The target was a HicB-like antitoxin domain-containing protein from Anaerostipes caccae.

Target sequence: MMKQKMAYPIVLKRTDDGYYVSIPDFDTGTQGETIADAMEMARDAIGLIGTDMEDEGKELPEPNTISPEIVPGDIVTLVDVDFLEYRKK

Starting nanobody: QVQLVESGGGVVQTGDSLMLSCTVSGHTSSIYNMGWFRQTPRKQREFVAAIHTRRGKTIYGNSVKGRFTVSRDNAKNMVYLRMNSLKPEDTAVYFCAVTTRPSGLVVDADKYDYWGQGTQVTVSS

In silico complex, binder last:
């Protein structure tokens, strides 16, 4: 519940109408219209799944422990998430 | 276990609105996400919209954003999809689905645990 800021890698994959975002450490994904939108959606997805996991008494995964599938054209970046601030929303 | 039944499908004209409903029964206290997907014969099942049961956050597929609204009534264990400004491209079988694990808001169909039987929406020109 009282988790600090953490940073997780994400992989943005271009689609016909935007980006699919793979979030390997959480075995999940989200989507966005632009790169910036996709990064924001990813922060939100991580915040949400992390608070759900903590509410169930589960520990969050350590960042960068799952190797993502990356093909030419994919964008790999990090997003930070402040889980304490996320819960206030 | 969880059971889902969709209703509200039908034939409408381009520009019309339609509301789909999904009744969720069984062990509903374990549900984290309620989502809508759609399927046409030519494409893989497409993500439409989802809502997080506890926090009420929503996410929409890019093709429906601004036109469709997902909402929920937790007391009745129902999820709704209000579809405005319908286009022929929206013609599909619409499925509701839920996930029963702490998954956040999920766009991937393979992360949803329980599925309804589907309801047909046909949008004529």
């Amino acid at each position: 519940m009282m988790k600090q800021k953490m940073a997780y890698p994400i992989v943005l994959k271009r689609t016909d109408d935007g980006y699919y975002v793979s979030i390997p450490d959480f075995d999940t994904g989200t989507q966005g219209e632009t790169i910036a939108d996709a990064m924001e959606m990813a922060r939100d997805a991580i915040g949400l799944i992390g608070t759900d996991m903590e509410d169930e008494g589960k520990e969050l995964p350590e960042p960068n422990t799952i190797s993502p599938e990356i093909v030419p054209g994919d964008i790999v970046t990090l997003v930070d998430v402040d889980f304490l601030e996320y819960r206030k929303k | 276990q969880v059971q889902l039944v969709e209703s509200g499908g039908g034939v409408v004209q381009t520009g019309d609105s339609l509301m789909l409903s999904c009744t969720v029964s069984g062990h509903t206290s374990s549900i984290y996400n309620m989502g809508w997907f759609r399927q046409t014969p030519r494409k893989q099942r497409e993500f439409v919209a989802a809502i997080h049961t506890r926090r009420g956050k929503t996410i929409y597929g890019n093709s429906v954003k601004g036109r469709f609204t997902v909402s929920r009534d937790n007391a009745k264990n129902m999820v709704y999809l209000r579809m405005n400004s319908l286009k022929p491209e929206d013609t599909a079988v619409y499925f509701c689905a839920v996930t029963t694990r702490p998954s956040g808001l999920v766009v991937d169909a393979d992360k949803y645990d329980y599925w309804g039987q589907g309801t047909q929406v046909t949008v004529s020109s």

Every structure and outcome here came from computation, and none was tested by experiment.

## Serine at 104

We began with serine in place of the binder's Gly104, numbering sequentially along each chain. This CDR3 glycine only grazed the target's Leu48, Ile49 and Asp52. The edit sharply decreased predicted affinity, so the starting design remained the incumbent. No reliable pose emerged. Glycine may have suited a spot with little room, or allowed a bend that other residues resist.

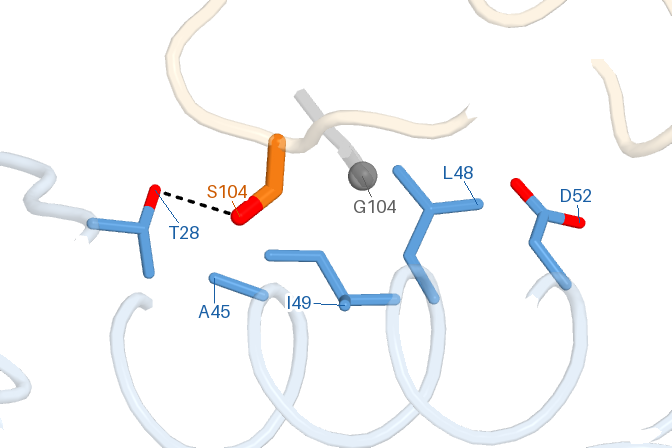
Serine in place of Gly104, with the old residue gray, the new one orange and the target's Leu48, Ile49 and Asp52 among those in blue. Here and below, any dashes link polar atoms that lie close in one sampled model; the text follows the consensus of the predictions, so the two can differ.

## Arginine at 57, threonine at 103

Next came arginine in place of Lys57 in CDR2 and threonine in place of Ser103 in CDR3. The lysine had formed a salt bridge with the target's Asp44, while the serine brushed Thr28, Ile49 and Asp52. This variant was predicted to beat the incumbent, and both edits were kept.

Arg57 retained the salt bridge and also lay against the target's Leu48. Thr103 made a backbone hydrogen bond to the target's Thr28, and the binder's Val107 paired backbone to backbone with the target's Gly29. Arginine's broad tip or a better-seated CDR3 could have helped, but the credit could not be divided.

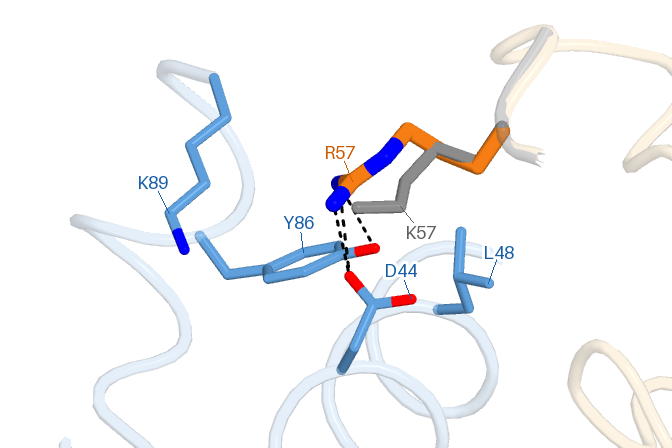
Arginine in place of Lys57, with the target's Asp44, Leu48, Tyr86 and Lys89.

## Valine at 104

We then had valine in place of Gly104, which now lightly touched the target's Ala45, Leu48 and Ile49. In prediction, this was a major setback, and the incumbent stayed. The complex could not be modelled with confidence. Those nonpolar neighbors might seem to invite valine, but its branched side chain probably did not fit.

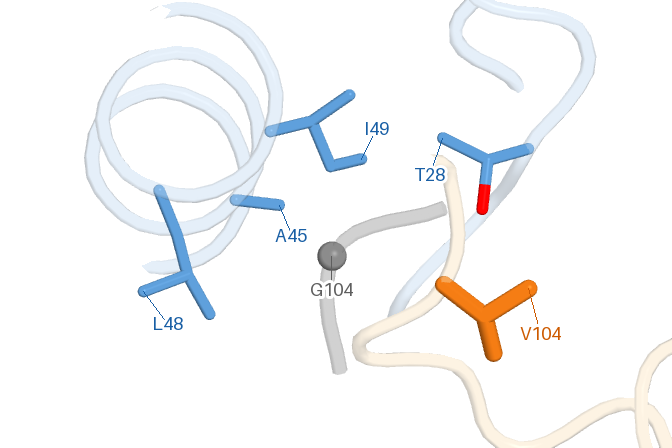
Valine in place of Gly104, with the target's Thr28, Ala45, Leu48 and Ile49.

## Aspartate at 102, glutamine at 111

This variant had aspartate in place of Pro102 and glutamine in place of Lys111, both in CDR3. The proline had rested on the target's Asp52 and Met53, and the lysine had formed a salt bridge with Asp27. The modelled binder fell far short of the incumbent and was dropped. It had no dependable pose. Adding negative charge and removing positive charge plausibly both hurt against this acidic surface, though neither edit was isolated.

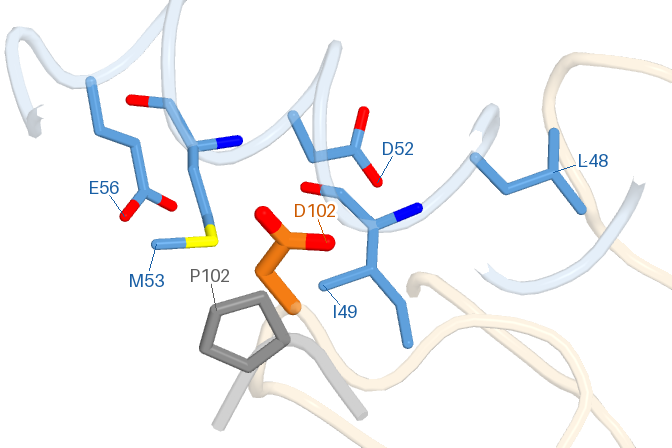
Aspartate in place of Pro102, with target residues including Asp52, Met53 and Glu56.

## Asparagine at 54

In CDR2 came asparagine in place of Arg54, which had formed a salt bridge with the target's Asp55. The model suggested that this enhanced recognition, and the variant became the incumbent. Yet Asn54 made no lasting contact with the target. The salt bridge was evidently dispensable, and the contacts did not explain the gain.

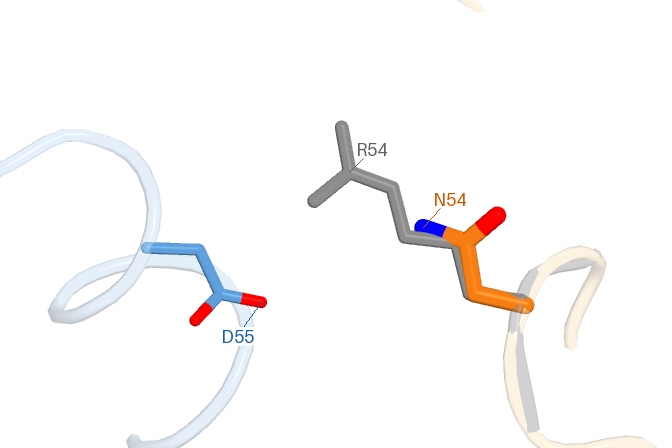
Asparagine in place of Arg54, with the target's Asp55.

## Proline at 109

Next was proline in place of Ala109, a CDR3 residue with no persistent target contact. This seemed to hurt predicted binding, and alanine stayed.

Proline did not engage the target either. The binder's Arg57 lost a hydrogen bond to the target's Tyr86, and its Val106 came off Thr28. Meanwhile, its Arg55 settled against Tyr86 and its Lys111 bonded to the backbone of Asp27. Proline's rigid ring may have reshaped the loop, with effects felt across the interface.

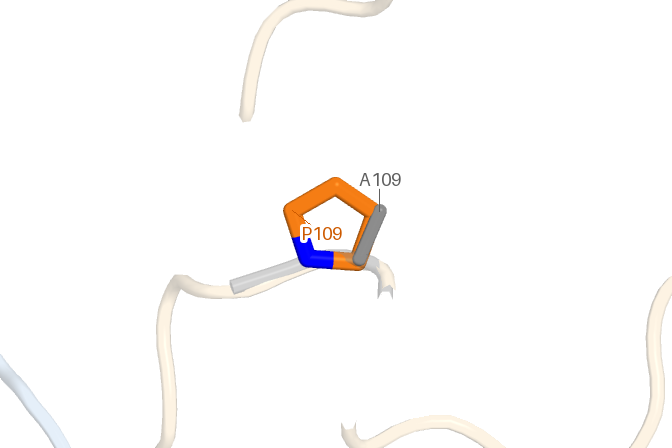
Proline in place of Ala109, with no target residue near enough to be drawn.

## Tryptophan at 55, methionine at 59

Two CDR2 edits followed: tryptophan in place of Arg55 and methionine in place of Ile59. The arginine had touched the target's Leu48 and hydrogen-bonded to the backbone of Tyr86, Arg87 and Lys89, while the isoleucine sat against Met41. Together the edits lowered predicted affinity, and neither was kept.

Trp55 lay on the target's Met41 and Asp44, Met59 moved to Gly32 and Glu33, and the binder's Arg57 lost its salt bridge to Asp44. The new packing apparently did not repay the lost polar bonds, though either edit could have been responsible.

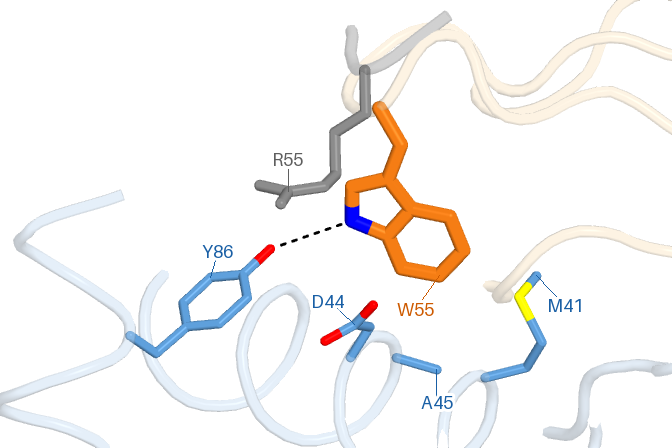
Tryptophan in place of Arg55, with the old binder overlaid on the new pose, near the target's Met41, Asp44, Ala45 and Tyr86.

## Serine at 106

Back in CDR3, we had serine in place of Val106, which had leaned on the target's Thr28. The prediction came out better than for the incumbent, and the edit was carried forward. Ser106 hydrogen-bonded to that same threonine. Threonine offers both a methyl and a hydroxyl, and a small polar partner seemed to suit it better here.

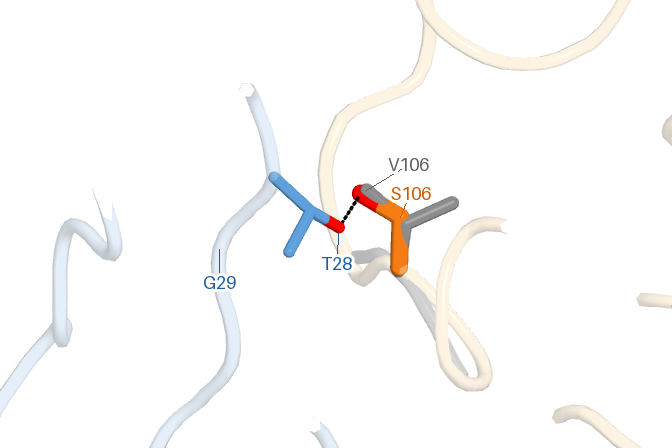
Serine in place of Val106, with the target's Thr28 and Gly29.

## Arginine at 54

Then came arginine in place of Asn54, which had no regular partner on the target. This reversal was predicted to be roughly neutral, so asparagine stayed. The salt bridge to the target's Asp55 returned without evident benefit, perhaps because exposed ion pairs compete with water. Asparagine's earlier advantage thus looked uncertain, or dependent on the surrounding sequence.

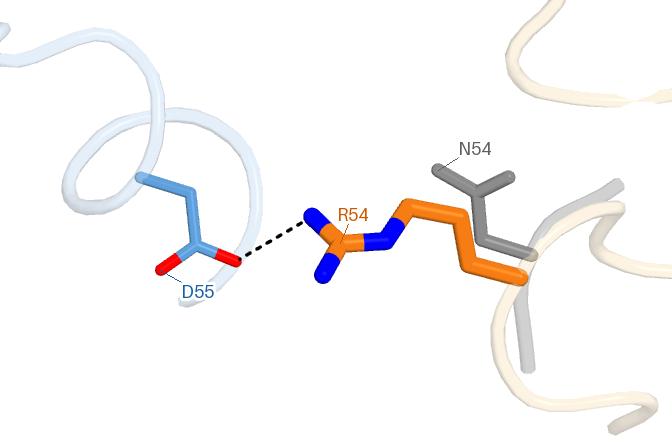
Arginine in place of Asn54, with the target's Asp55.

## Asparagine at 104

The next variant carried asparagine in place of Gly104, still in glancing contact with the target's Ala45, Leu48 and Ile49. It greatly underperformed the incumbent in the model and was set aside.

Asn104 only skimmed the target's Thr28 and Ile49, although the binder's Ser106 and Lys111 gained hydrogen bonds to the target's backbone at Gly29 and Asp27, respectively. Asparagine often tolerates glycine-like bends, so the result hinted that space was the constraint.

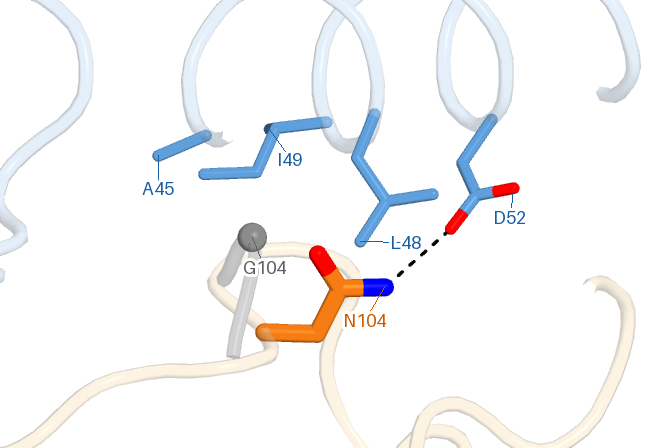
Asparagine in place of Gly104, with the target's Ala45, Leu48, Ile49 and Asp52.

## Asparagine at 32

In CDR1 came asparagine in place of Tyr32, which had lain against the target's Asp52 and Glu56 and hydrogen-bonded to the latter. The model suggested little effect on recognition, and the incumbent stood. Asn32 hydrogen-bonded to Asp52 instead. A donor facing these acids may have been enough, with or without a ring.

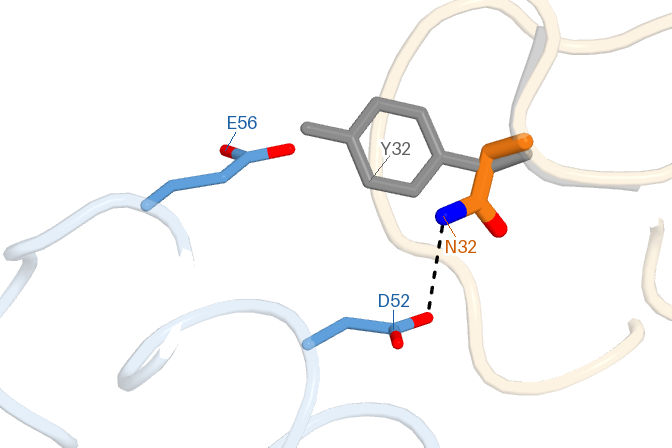
Asparagine in place of Tyr32, with the target's Asp52 and Glu56.

## Leucine at 57

Next was leucine in place of Arg57. The arginine had formed a salt bridge with the target's Asp44, hydrogen-bonded to Tyr86, and rested against Leu48 and Lys89. Predicted binding appeared to suffer badly, and arginine stayed. No credible pose was found. Unlike lysine or arginine, leucine could not pair with Asp44, suggesting that a long, positive side chain mattered here.

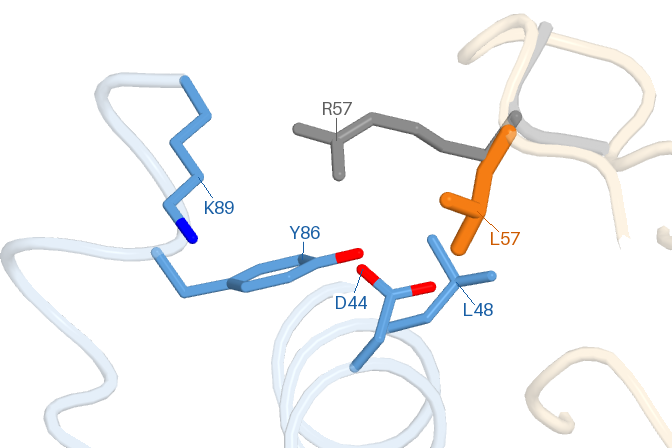
Leucine in place of Arg57, with the variant overlaid on the earlier design's pose, near the target's Asp44, Leu48, Tyr86 and Lys89.

## Isoleucine at 103

We then had isoleucine in place of Thr103, which made the backbone hydrogen bond to the target's Thr28. The edit decreased predicted affinity and was not kept. The bond disappeared, and Ile103 merely brushed Thr28 and Ile49, though the binder's Arg55 gained packing on the target's Thr51. Isoleucine branches as threonine does, so its extra bulk or missing hydroxyl probably unsettled the loop.

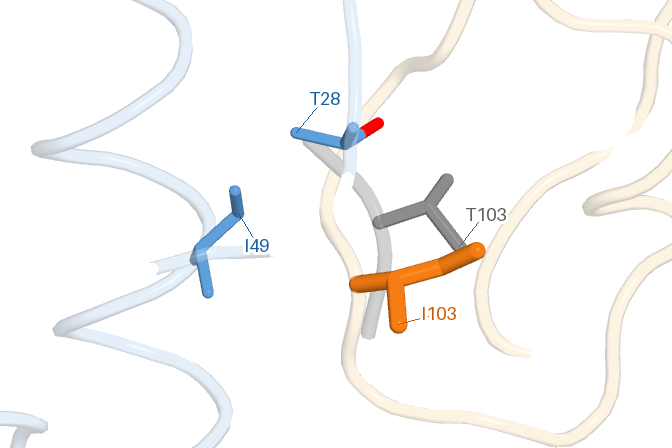
Isoleucine in place of Thr103, with the target's Thr28 and Ile49.

## Glutamate at 103

Glutamate in place of Thr103 altered the same partner of the target's Thr28. The computed result was worse than the incumbent's, so threonine remained. Again the backbone bond gave way to faint contact with Thr28 and Ile49, while the binder's Lys111 gained a bond to the backbone of the target's Asp27. Larger residues, whether nonpolar or charged, seemed to seat this backbone poorly.

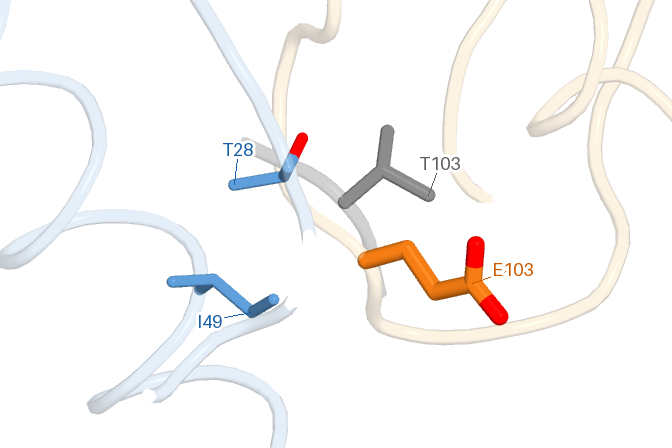
Glutamate in place of Thr103, with the target's Thr28 and Ile49.

## Arginine at 102, glutamate at 104

This variant combined arginine in place of Pro102 with glutamate in place of Gly104. The proline had packed against the target's Asp52 and Met53, and the glycine had grazed Ala45, Leu48 and Ile49. The pair was a severe predicted setback and was discarded. No trustworthy pose emerged. Losing glycine could have been enough, so this said little about arginine at 102.

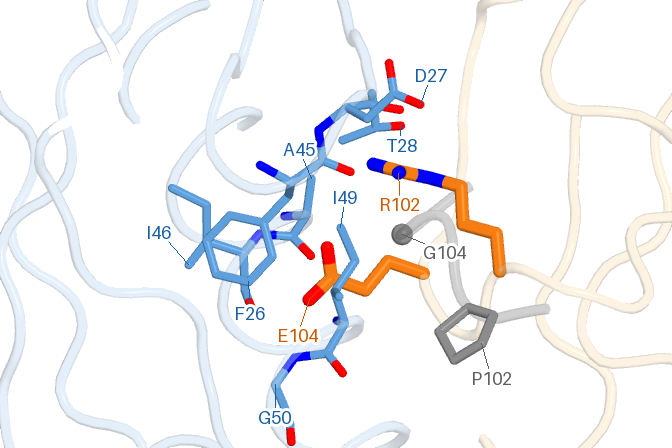
Arginine in place of Pro102 and glutamate in place of Gly104, overlaid on the earlier design's pose, with target residues including Thr28, Ala45 and Ile49.

## Asparagine at 104, isoleucine at 107

Here we had asparagine in place of Gly104 and isoleucine in place of Val107. The glycine had skimmed the target's Ala45, Leu48 and Ile49, while the valine lay on Tyr20, Thr30 and Gln31 and paired with the backbone of Gly29. The modelled binder did far worse than the incumbent, which stayed.

The pose shifted. Asn104 pressed on the target's Ala45, and Ile107 had no stable contact. The binder's Ile59 left the target's Met41, and its Asn62 left Asp17. Crowding may have displaced the binder, but asparagine alone had already been costly, leaving isoleucine's share unknown.

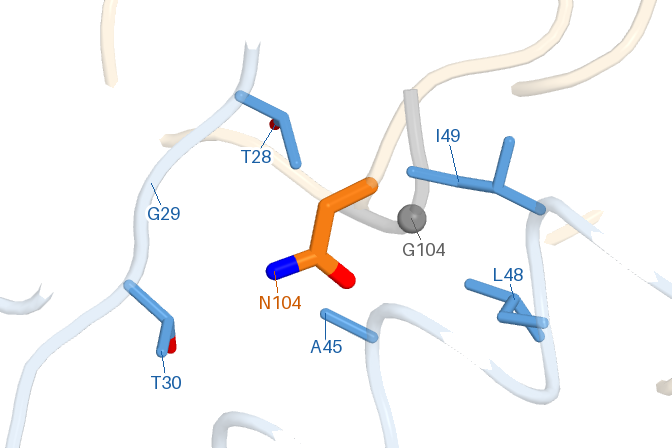
Asparagine in place of Gly104, with target residues including Thr28, Gly29, Ala45 and Ile49.

## What the predictions favor

The best design carried Asn54, Arg57, Thr103 and Ser106. Its interface was confidently modelled, and it was predicted to be far better than the start.

Final nanobody: QVQLVESGGGVVQTGDSLMLSCTVSGHTSSIYNMGWFRQTPRKQREFVAAIHTNRGRTIYGNSVKGRFTVSRDNAKNMVYLRMNSLKPEDTAVYFCAVTTRPTGLSVDADKYDYWGQGTQVTVSS

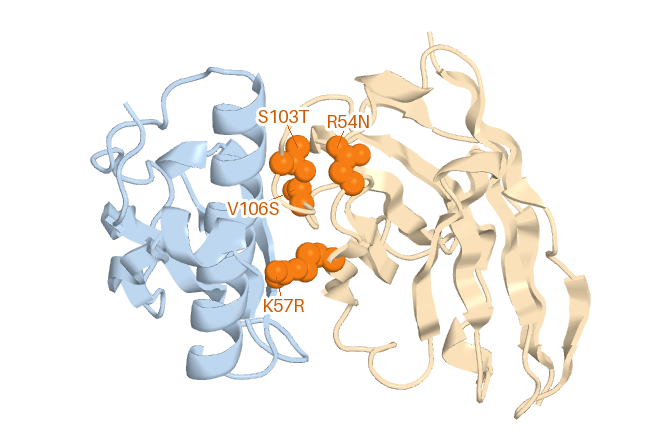
The final complex, with the target pale blue, the binder pale orange and the side chains that differ from the start as orange spheres.

The predictions favored a compact CDR3 fitted between the target's helix and strand. That meant glycine at 104, threonine at 103 and serine at 106 bonding to the target's Thr28, and valine at 107 pairing with its Gly29. In CDR2, they favored a long, positive side chain at 57, reaching the target's Asp44.

The modelled interface also retained nonpolar packing, with the binder's Ile59, Pro102 and Leu105 on the target's Met41, Met53 and Leu48, respectively. Polar links joined the binder's His52 to Asp52, Arg55 to the backbone of Lys89, Asp108 to Tyr20 and Lys111 to Asp27, though none of these residues was varied alone. Positions 32 and 54 appeared more forgiving.

Above all, the predictions argued against any side chain at 104 and against leucine at 57, followed by larger residues at 103 and proline at 109.